Client: The target is a response regulatory domain-containing protein from Bacteria candidate phyla: MRIQRILIVDDSLVIRDVLREFLRGRYEIDTAANASQALAAFARRSPDLILLDIRMPGVDGLSLLRSFRDTGMQVPIFVMTGYASLEVARDALDSGATAYLPKPFDLRHLDRLIADALGTAEVQPTA
The starting antibody Fv, numbered sequentially along each chain, is: VH: QVQLQQSGAELVRPGTSVKISCKASGYTFTIGLFGWVKQRPGHGLEWIGDIVTGFNVINYNEKFKGKATLTADTSSSTAYMQLSSLTSEDSAVYFCATLKDDLEYWGQGTTLTVSS VL: DIQMTQSSSSFSVSLGDRTTITCKASEDIEGFLAWFQQKPGNAPRLLISGASNLQTGVPSRFSGSGSGKDYTLSITSLQTEDVATYYCQQSFDFHLTFGGGTKLEIK

Structure prediction before any mutation:
């Protein structure tokens, strides 16, 4: 079984580092700080899932999300934001997001969502 | 069958410009990475930059900003690199290449000679 | 930029012998390492991606290993067609960088 690849798109170095450290070892992690890097990373190594911050300098993440989907790609895309609202959540899902994750988010919850989306979840028995 | 065909060798004077082409055949030119690599004797391989086709997104090695200009024409499946203000340091073989997942296709190389 | 160092510029090796070529990155590149073979007059050929993933059509006598900053290309039972220059390349950073190359020659 091939190790699955996650692309993290977020302009915050701290967020990219936290997510990479949490997820590495289980997944191969690519990161991008902006839309140009995200598109180049996607072209270089097709991800199995994308974590996308919708608020980045120069371009909003909803525009990037639409760009990915306009190519016909079906990779799961989880949208992350510190600017949570029902309008933002609806716009993200209407633009093709697989899930919407307001910041701050629980890393264990994120891990379960990723596993479910990739079909690799291992059920842990609860006592 | 994927092939990348580059334009032929160039002999040019210092201070001029040259445009090298790289035509893809047997390859879907929708979204992909077209990269350019310089090779001088004794200097190995040097990445110049790349262009993401379909989005016209360009990433340059800082060393080549102002020297190289990358473009692409999706309708003809052709990538281009223009080199400007040529000097003897620009004499090299230039390769184009595609990189997507584990697939890689290289052009045959274009030899550029800048003669004073 | 991430510097890629191949400490040996050339090797002379006997046919049938095992040889290794090493590559060191200036920072942890997390296995985002490729190996290329180039023969004179030709474009480079991708041999190994992801540090250890052998490409289709590459003989099984080639293998890659390593992690962090330190990577190795191994060739077992060296053949005459293996005479070439070998380059490592990192793709962890968006600015791709290559090692200086290691030329492999037959004694």
């Amino acid at each position: 079984m091939r190790i699955q690849r996650i692309l993290i798109v977020d302009d915050s170095l701290v967020i990219r580092d936290v997510l990479r450290e949490f997820l590495r070892g289980r997944y191969e992690i690519d990161t991008a700080a902006n839309a140009s890097q995200a598109l180049a990373a996607f072209a270089r190594r097709s991800p199995d899932l994308i974590l996308l911050d919708i608020r980045m300098p120069g371009v909003d993440g909803l525009s990037l999300l639409r760009s990915f989907r306009d190519t016909g790609m079906q990779v799961p895309i989880f949208v992350m934001t510190g600017y949570a609202s029902l309008e933002v959540a609806r716009d993200a899902l209407d633009s093709g997001a697989t899930a919407y994750l307001p910041k701050p988010f629980d890393l264990r919850h994120l891990d379960r969502l990723i596993a479910d989306a990739l079909g690799t979840a291992e059920v842990q028995p609860t006592a | 069958q994927v092939q990348l065909q580059q334009s032929g060798a160039e002999l040019v004077r210092p201070g001029t410009s040259v445009k090298i082409s790289c035509k893809a055949s047997g390859y879907t030119f929708t979204i992909g990475l077209f990269g350019w690599v310089k090779q001088r004797p004794g200097h190995g391989l040097e990445w110049i930059g790349d262009i993401v086709t379909g989005f016209n997104v360009i990433n340059y090695n800082e060393k080549f900003k102002g020297k190289a200009t990358l473009t692409a024409d999706t309708s003809s499946s052709t990538a281009y690199m223009q080199l400007s203000s040529l000097t003897s340091e620009d004499s090299a073989v230039y390769f184009c290449a595609t990189l997507k997942d584990d697939l890689e296709y290289w052009g045959q190389g274009t030899t550029l000679t800048v003669s004073s | 930029d991430i510097q890629m160092t191949q400490s040996s510029s050339s090797f002379s090796v006997s046919l049938g012998d095992r040889t290794t070529i090493t590559c060191k990155a200036s920072e942890d590149i997390e296995g985002f390492l490729a190996w290329f073979q180039q023969k004179p007059g030709n474009a480079p050929r991708l041999l190994i991606s992801g540090a250890s993933n052998l490409q289709t059509g590459v003989p099984s006598r080639f293998s890659g290993s390593g992690s962090g900053k330190d990577y190795t290309l191994s060739i077992t039972s060296l053949q005459t067609e293996d005479v070439a220059t070998y380059y490592c390349q990192q793709s962890f950073d968006f600015h791709l960088t290559f090692g200086g190359g290691t030329k492999l020659e037959i004694k």

Consultant: All structures here are computed rather than measured, as is every verdict on whether a substitution helps, harms or preserves binding.

Client: The first trial is heavy Lys100→Trp. The lysine only grazes target Ala43 and Arg44.

Consultant: The variant is predicted to bind more weakly. No reliable pose emerges; perhaps the bulky indole does not fit here.

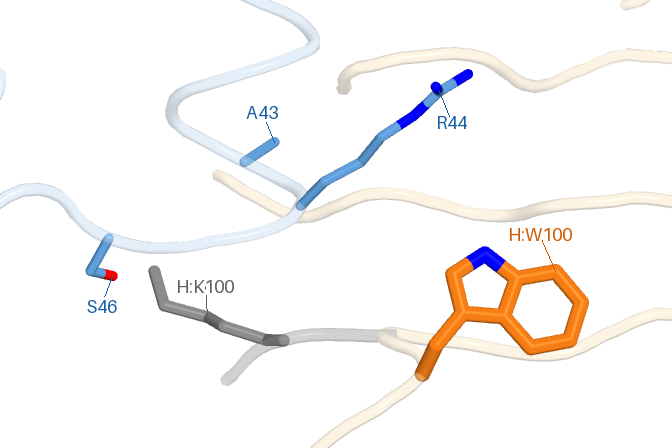
Heavy Lys100→Trp overlaid on the parent pose, with the old side chain gray, the new one orange, and target Ala43, Arg44 and Ser46 blue. These views use one predicted model apiece and draw its polar contacts as dashes; the text counts only contacts that most of the models share.

Client: What about heavy Leu33→Phe? The leucine rests against target Ala43 and Arg44.

Consultant: It scores about level with the parent sequence and is not kept. The ring covers the same residues, while heavy Asp101 loses its backbone hydrogen bond to target Arg44.

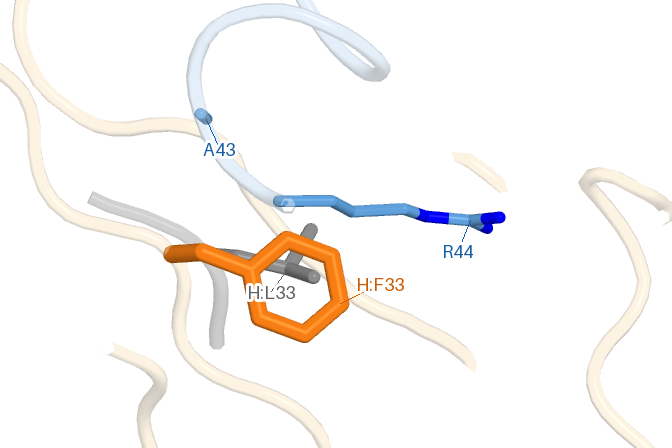
Heavy Leu33→Phe beside target Ala43 and Arg44.

Client: Next come heavy Gly32→Leu, heavy Val57→Gln and light Glu30→Gln. The glycine skims target Ala43, the valine meets Ser36, and the glutamate forms salt bridges with Arg20 and Arg24.

Consultant: The calculation disfavors the set, leaving its pose uncertain. Neutral glutamine cannot form those salt bridges, though either heavy substitution could also be responsible.

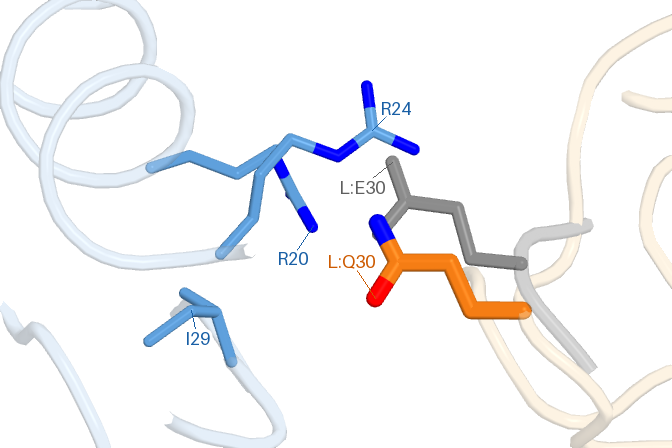
Light Glu30→Gln with target Arg20, Arg24 and Ile29.

Client: And light Phe94→Leu? Its ring lies against target Gln37, Ala40, Ala41 and Arg44, and its backbone hydrogen-bonds to Arg44.

Consultant: Leucine scores below the parent sequence, without a dependable pose. Hydrophobicity alone seems unable to replace the broad ring.

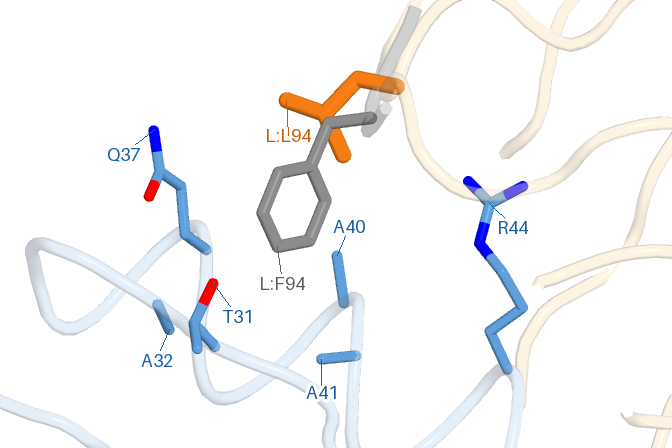
Light Phe94→Leu near target Gln37, Ala40, Ala41 and Arg44.

Client: Does light Phe94→Gln suit that same patch?

Consultant: It too is predicted to bind more weakly, with no settled pose. Both results suggest a preference for a flat aromatic face.

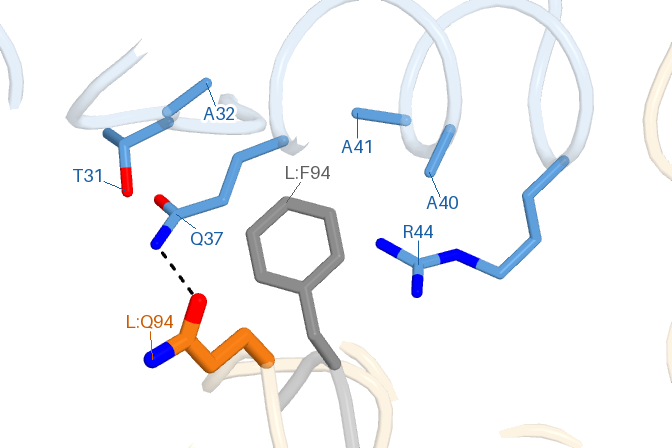
Light Phe94→Gln near target Gln37, Ala40, Ala41 and Arg44.

Client: Suppose heavy Leu33→Phe joins heavy Ile58→Val and Lys100→Arg. Leu33 contacts target Ala43 and Arg44, Lys100 brushes them, and Ile58 has no steady partner.

Consultant: This combination is favored and becomes the parent sequence. Phe33 keeps those contacts, Val58 and Arg100 make no lasting ones, and heavy Asp50 loses its salt bridge to target Arg44. The contacts do not explain the gain, and Phe33 alone was neutral.

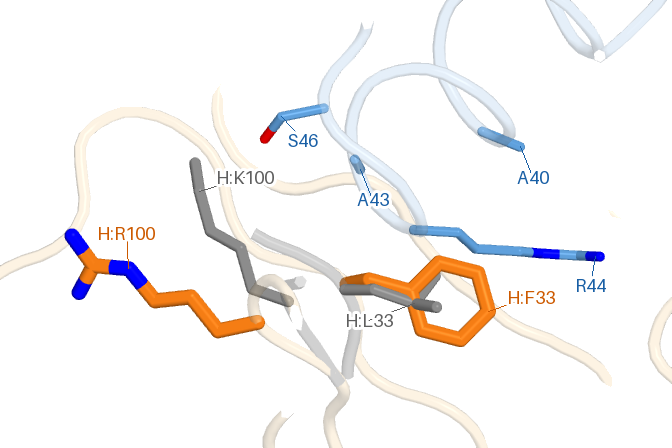
Heavy Leu33→Phe and Lys100→Arg with target Ala40, Ala43, Arg44 and Ser46.

Client: Now heavy Phe55→His, light Glu30→Asp and light Asp93→Tyr. Phe55 covers target Leu39, Ser67 and Thr71, Glu30 pairs with Arg20 and Arg24, and Asp93's backbone hydrogen-bonds to Arg44.

Consultant: Together they score far below the parent sequence and give no trustworthy pose. Histidine is more polar and aspartate has less reach, but the blame cannot be apportioned.

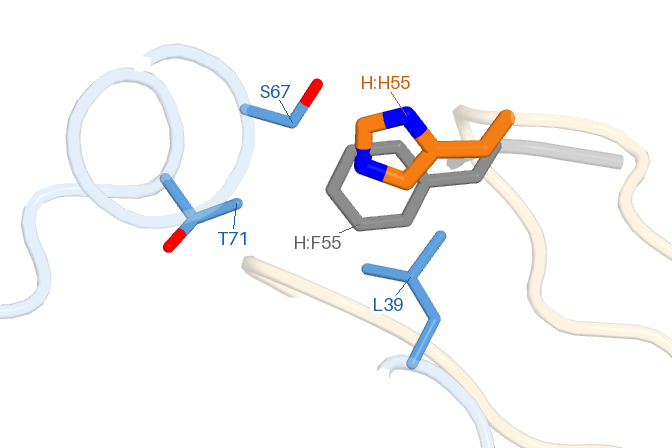
Heavy Phe55→His with target Leu39, Ser67 and Thr71.

Client: How does light Phe32→Ser fare? The ring leans on target Glu28 and Arg45.

Consultant: It is disfavored. Serine holds no steady contact, probably because it is too short to reach.

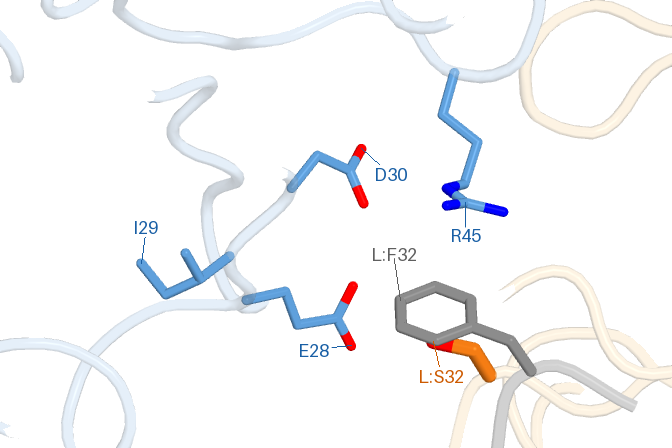
Light Phe32→Ser near target Glu28, Ile29, Asp30 and Arg45.

Client: Consider light Glu30→Ile, Phe32→Asn and Asp93→Lys. The originals engage target Arg20 and Arg24, Glu28 and Arg45, and Arg44, respectively.

Consultant: The trio is predicted to bind more weakly, and its pose is unresolved. Removing two acids and adding a lysine plausibly suits this arginine-rich surface poorly.

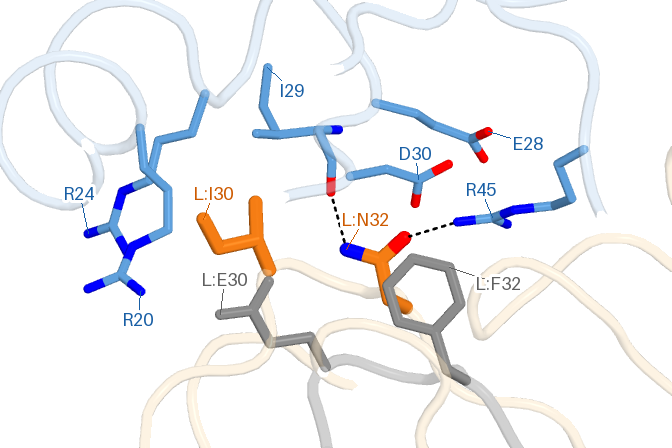
Light Phe32→Asn and Glu30→Ile near target Arg20, Arg24, Glu28 and Arg45.

Client: What of heavy Leu99→Val with light Phe92→Trp? The leucine hardly reaches target Ala43 and Arg44, and the phenylalanine just grazes Arg20.

Consultant: The pair scores below the parent sequence. Val99 remains peripheral and Trp92 settles against target Arg20, but the pose shifts. Light Glu30 loses its Arg20 salt bridge, light Phe32 leaves Arg45, and light Ser91 loses its backbone hydrogen bond to Arg45. The new contact may cost more than it adds.

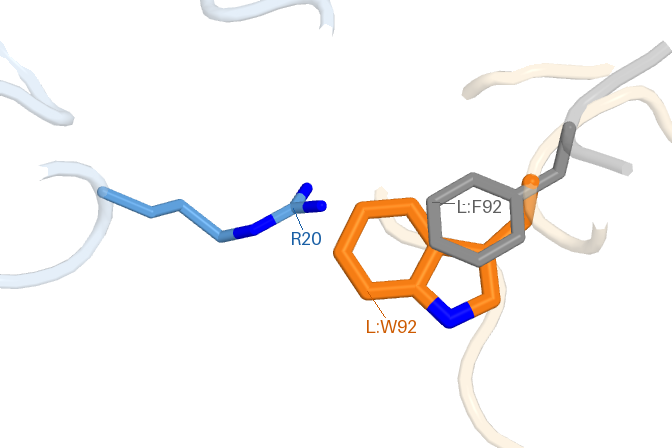
Light Phe92→Trp beside target Arg20.

Client: Then heavy Val57→Ala with light Phe32→Arg? The valine touches target Ser36, and the ring touches Glu28 and Arg45.

Consultant: This variant is predicted to bind more tightly and becomes the parent sequence. Light Arg32 forms a salt bridge with target Asp30 and a hydrogen bond to the Ile29 backbone, plausibly outweighing repulsion from Arg45. Heavy Ala57 meets target Ser36 and Leu39, heavy Asn59 hydrogen-bonds to Ser36, and heavy Asp101 pairs with Arg5, although light Ser91 loses its bonds to Arg45. Either substitution could contribute.

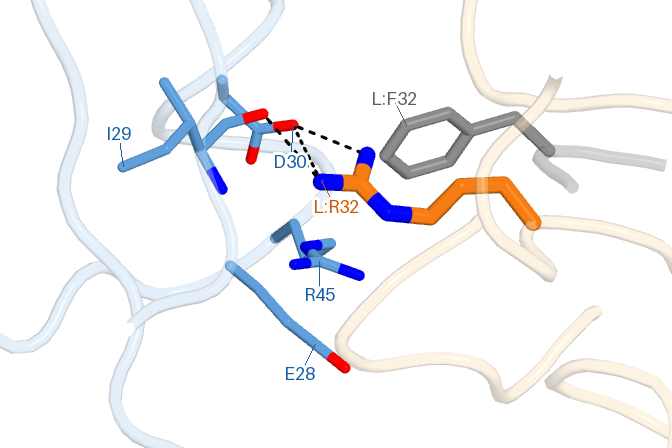
Light Phe32→Arg with target Glu28, Ile29, Asp30 and Arg45.

Client: What happens with heavy Phe33→Arg? The ring now sits on target Ala40, Ala43 and Arg44.

Consultant: The calculation strongly disfavors it and finds no convincing pose. A positive charge probably fits badly against two alanines and another arginine.

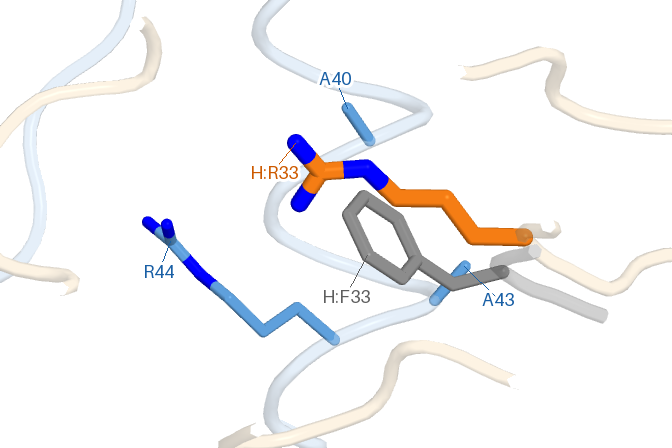
Heavy Phe33→Arg beside target Ala40, Ala43 and Arg44.

Client: And heavy Ile31→Phe, where the isoleucine rests on target Thr71?

Consultant: It scores above the parent sequence and is carried forward. The ring still meets Thr71, perhaps covering it more fully, and heavy Asn59 gains a hydrogen bond to the target's Gln37 backbone.

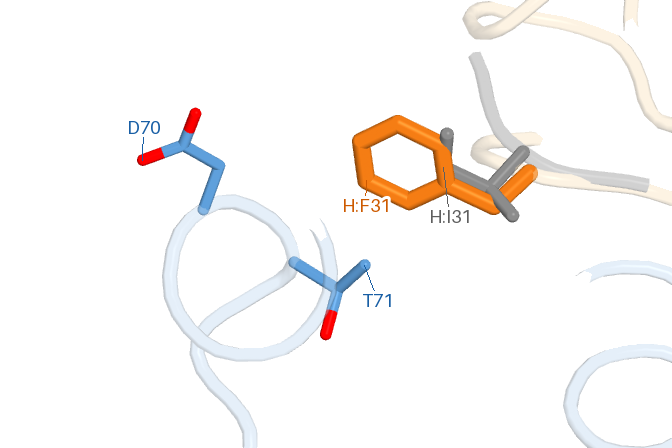
Heavy Ile31→Phe near target Asp70 and Thr71.

Client: Take heavy Asn59→Asp, heavy Asp101→Glu and light Arg32→Lys. Asn59 hydrogen-bonds to target Ser36 and Gln37, Asp101 engages Arg5, Arg44 and Ser46, and Arg32 holds Ile29 and Asp30.

Consultant: The set is predicted to bind far more weakly. Lys32 keeps both links, and Glu101 adds a salt bridge to target Arg45 but drops Ser46. Asp59 barely reaches Ser36, and heavy Val52 leaves Ala40 and Ala43. Losing asparagine's hydrogen-bond donor is a plausible cause, though it is not isolated.

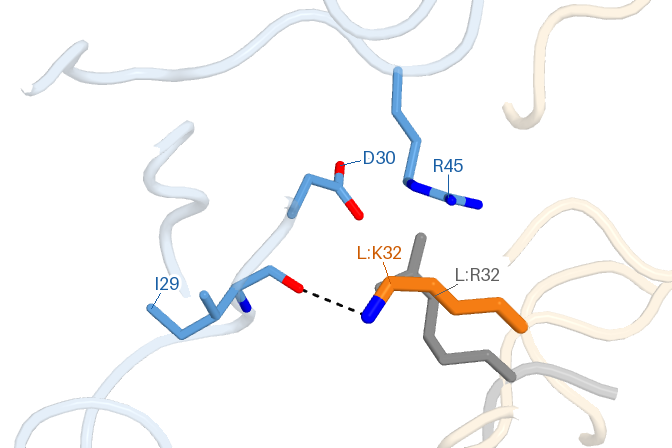
Light Arg32→Lys with target Ile29, Asp30 and Arg45.

Client: How about heavy Leu99→Val with light Asp93→Trp? The leucine now lies against target Arg44, which the aspartate scarcely touches.

Consultant: The calculation favors this pair, making it the parent sequence. Val99 keeps the Arg44 contact, while Trp93 spreads across target Arg16, Thr31, Ala32 and Ala33. That added coverage is the likelier explanation, though neither substitution is tested alone.

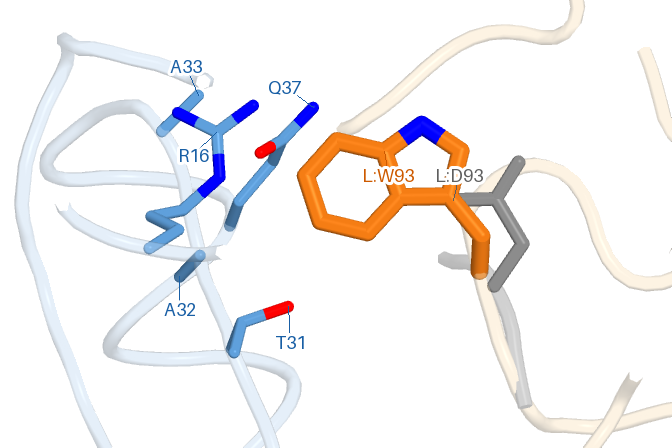
Light Asp93→Trp with target Arg16, Thr31, Ala32, Ala33 and Gln37.

Client: Now light Arg32→Ile. The arginine bonds to target Ile29 and Asp30 but lies near the like charges of Arg44 and Arg45.

Consultant: Isoleucine scores far below the parent sequence. It only brushes Arg45, suggesting that arginine's salt bridge and hydrogen bond are worth more than the repulsion costs.

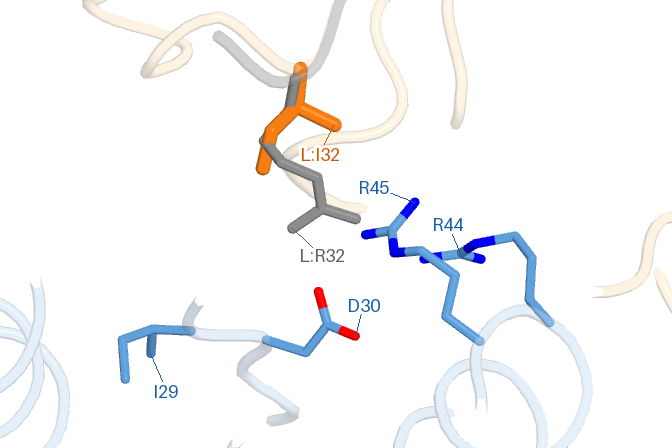
Light Arg32→Ile near target Ile29, Asp30, Arg44 and Arg45.

Client: What about reverting with heavy Phe31→Ile, heavy Phe33→Leu and light Arg32→Phe? These currently contact target Thr71; Ala40, Ala43 and Arg44; and Ile29 and Asp30.

Consultant: The reversion is strongly disfavored. Ile31 retains Thr71, Leu33 loses Ala43, and Phe32 returns to Glu28 and Arg45. Heavy Asp101 trades target Arg5 and Ser46 for Arg45, and light Ser91 regains its Arg45 bonds. Those apparently cannot make up for the losses, which include the Asp30 salt bridge.

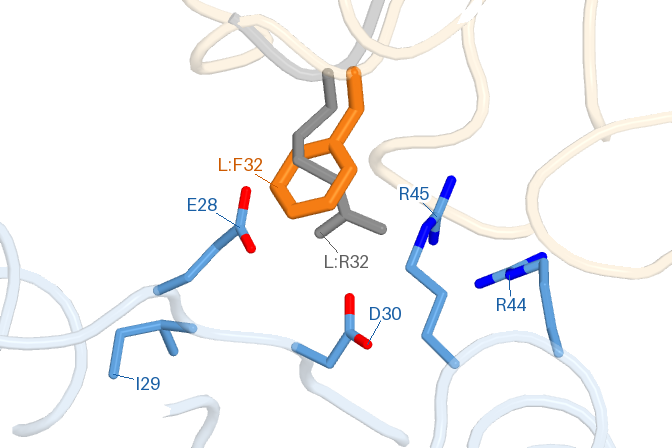
Light Arg32→Phe near target Glu28, Ile29, Asp30, Arg44 and Arg45.

Client: Which design comes out best?

Consultant: The one carrying heavy Phe31, Phe33, Ala57, Val58, Val99 and Arg100, with light Arg32 and Trp93. It is predicted to bind far more tightly than the start, with a confidently modelled interface: VH: QVQLQQSGAELVRPGTSVKISCKASGYTFTFGFFGWVKQRPGHGLEWIGDIVTGFNAVNYNEKFKGKATLTADTSSSTAYMQLSSLTSEDSAVYFCATVRDDLEYWGQGTTLTVSS VL: DIQMTQSSSSFSVSLGDRTTITCKASEDIEGRLAWFQQKPGNAPRLLISGASNLQTGVPSRFSGSGSGKDYTLSITSLQTEDVATYYCQQSFWFHLTFGGGTKLEIK

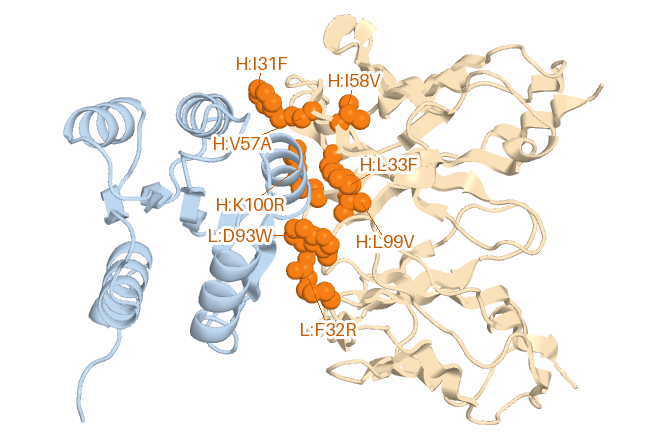
The final complex, with the target pale blue, the binder pale orange and side chains differing from the start as orange spheres.

Client: What does this target want from a binder?

Consultant: The predictions favor aromatic cover on its helices: heavy Phe31 on target Thr71, heavy Phe33 on Ala40, Ala43 and Arg44, heavy Phe55 on Leu39, Ser67 and Thr71, and light Phe94 on Gln37. Light Trp93 extends that cover to target Arg16 and Thr31 through Ala33, and small heavy Ala57 fits beside Ser36 and Leu39.

They also favor precisely placed polar groups: a long positive side chain at light 32 for target Asp30 and the Ile29 backbone, acids at light 28 and 30 for Arg24 and Arg20, heavy Asp101 for Arg5, Arg44 and Ser46, and heavy Asn59 for Ser36 and Gln37. The evidence is firmest for heavy 31 and 33 and light 32 and 94, which were varied singly. The calculations argue against arginine at heavy 33, tryptophan at heavy 100, leucine or glutamine at light 94, and short or nonpolar side chains at light 32.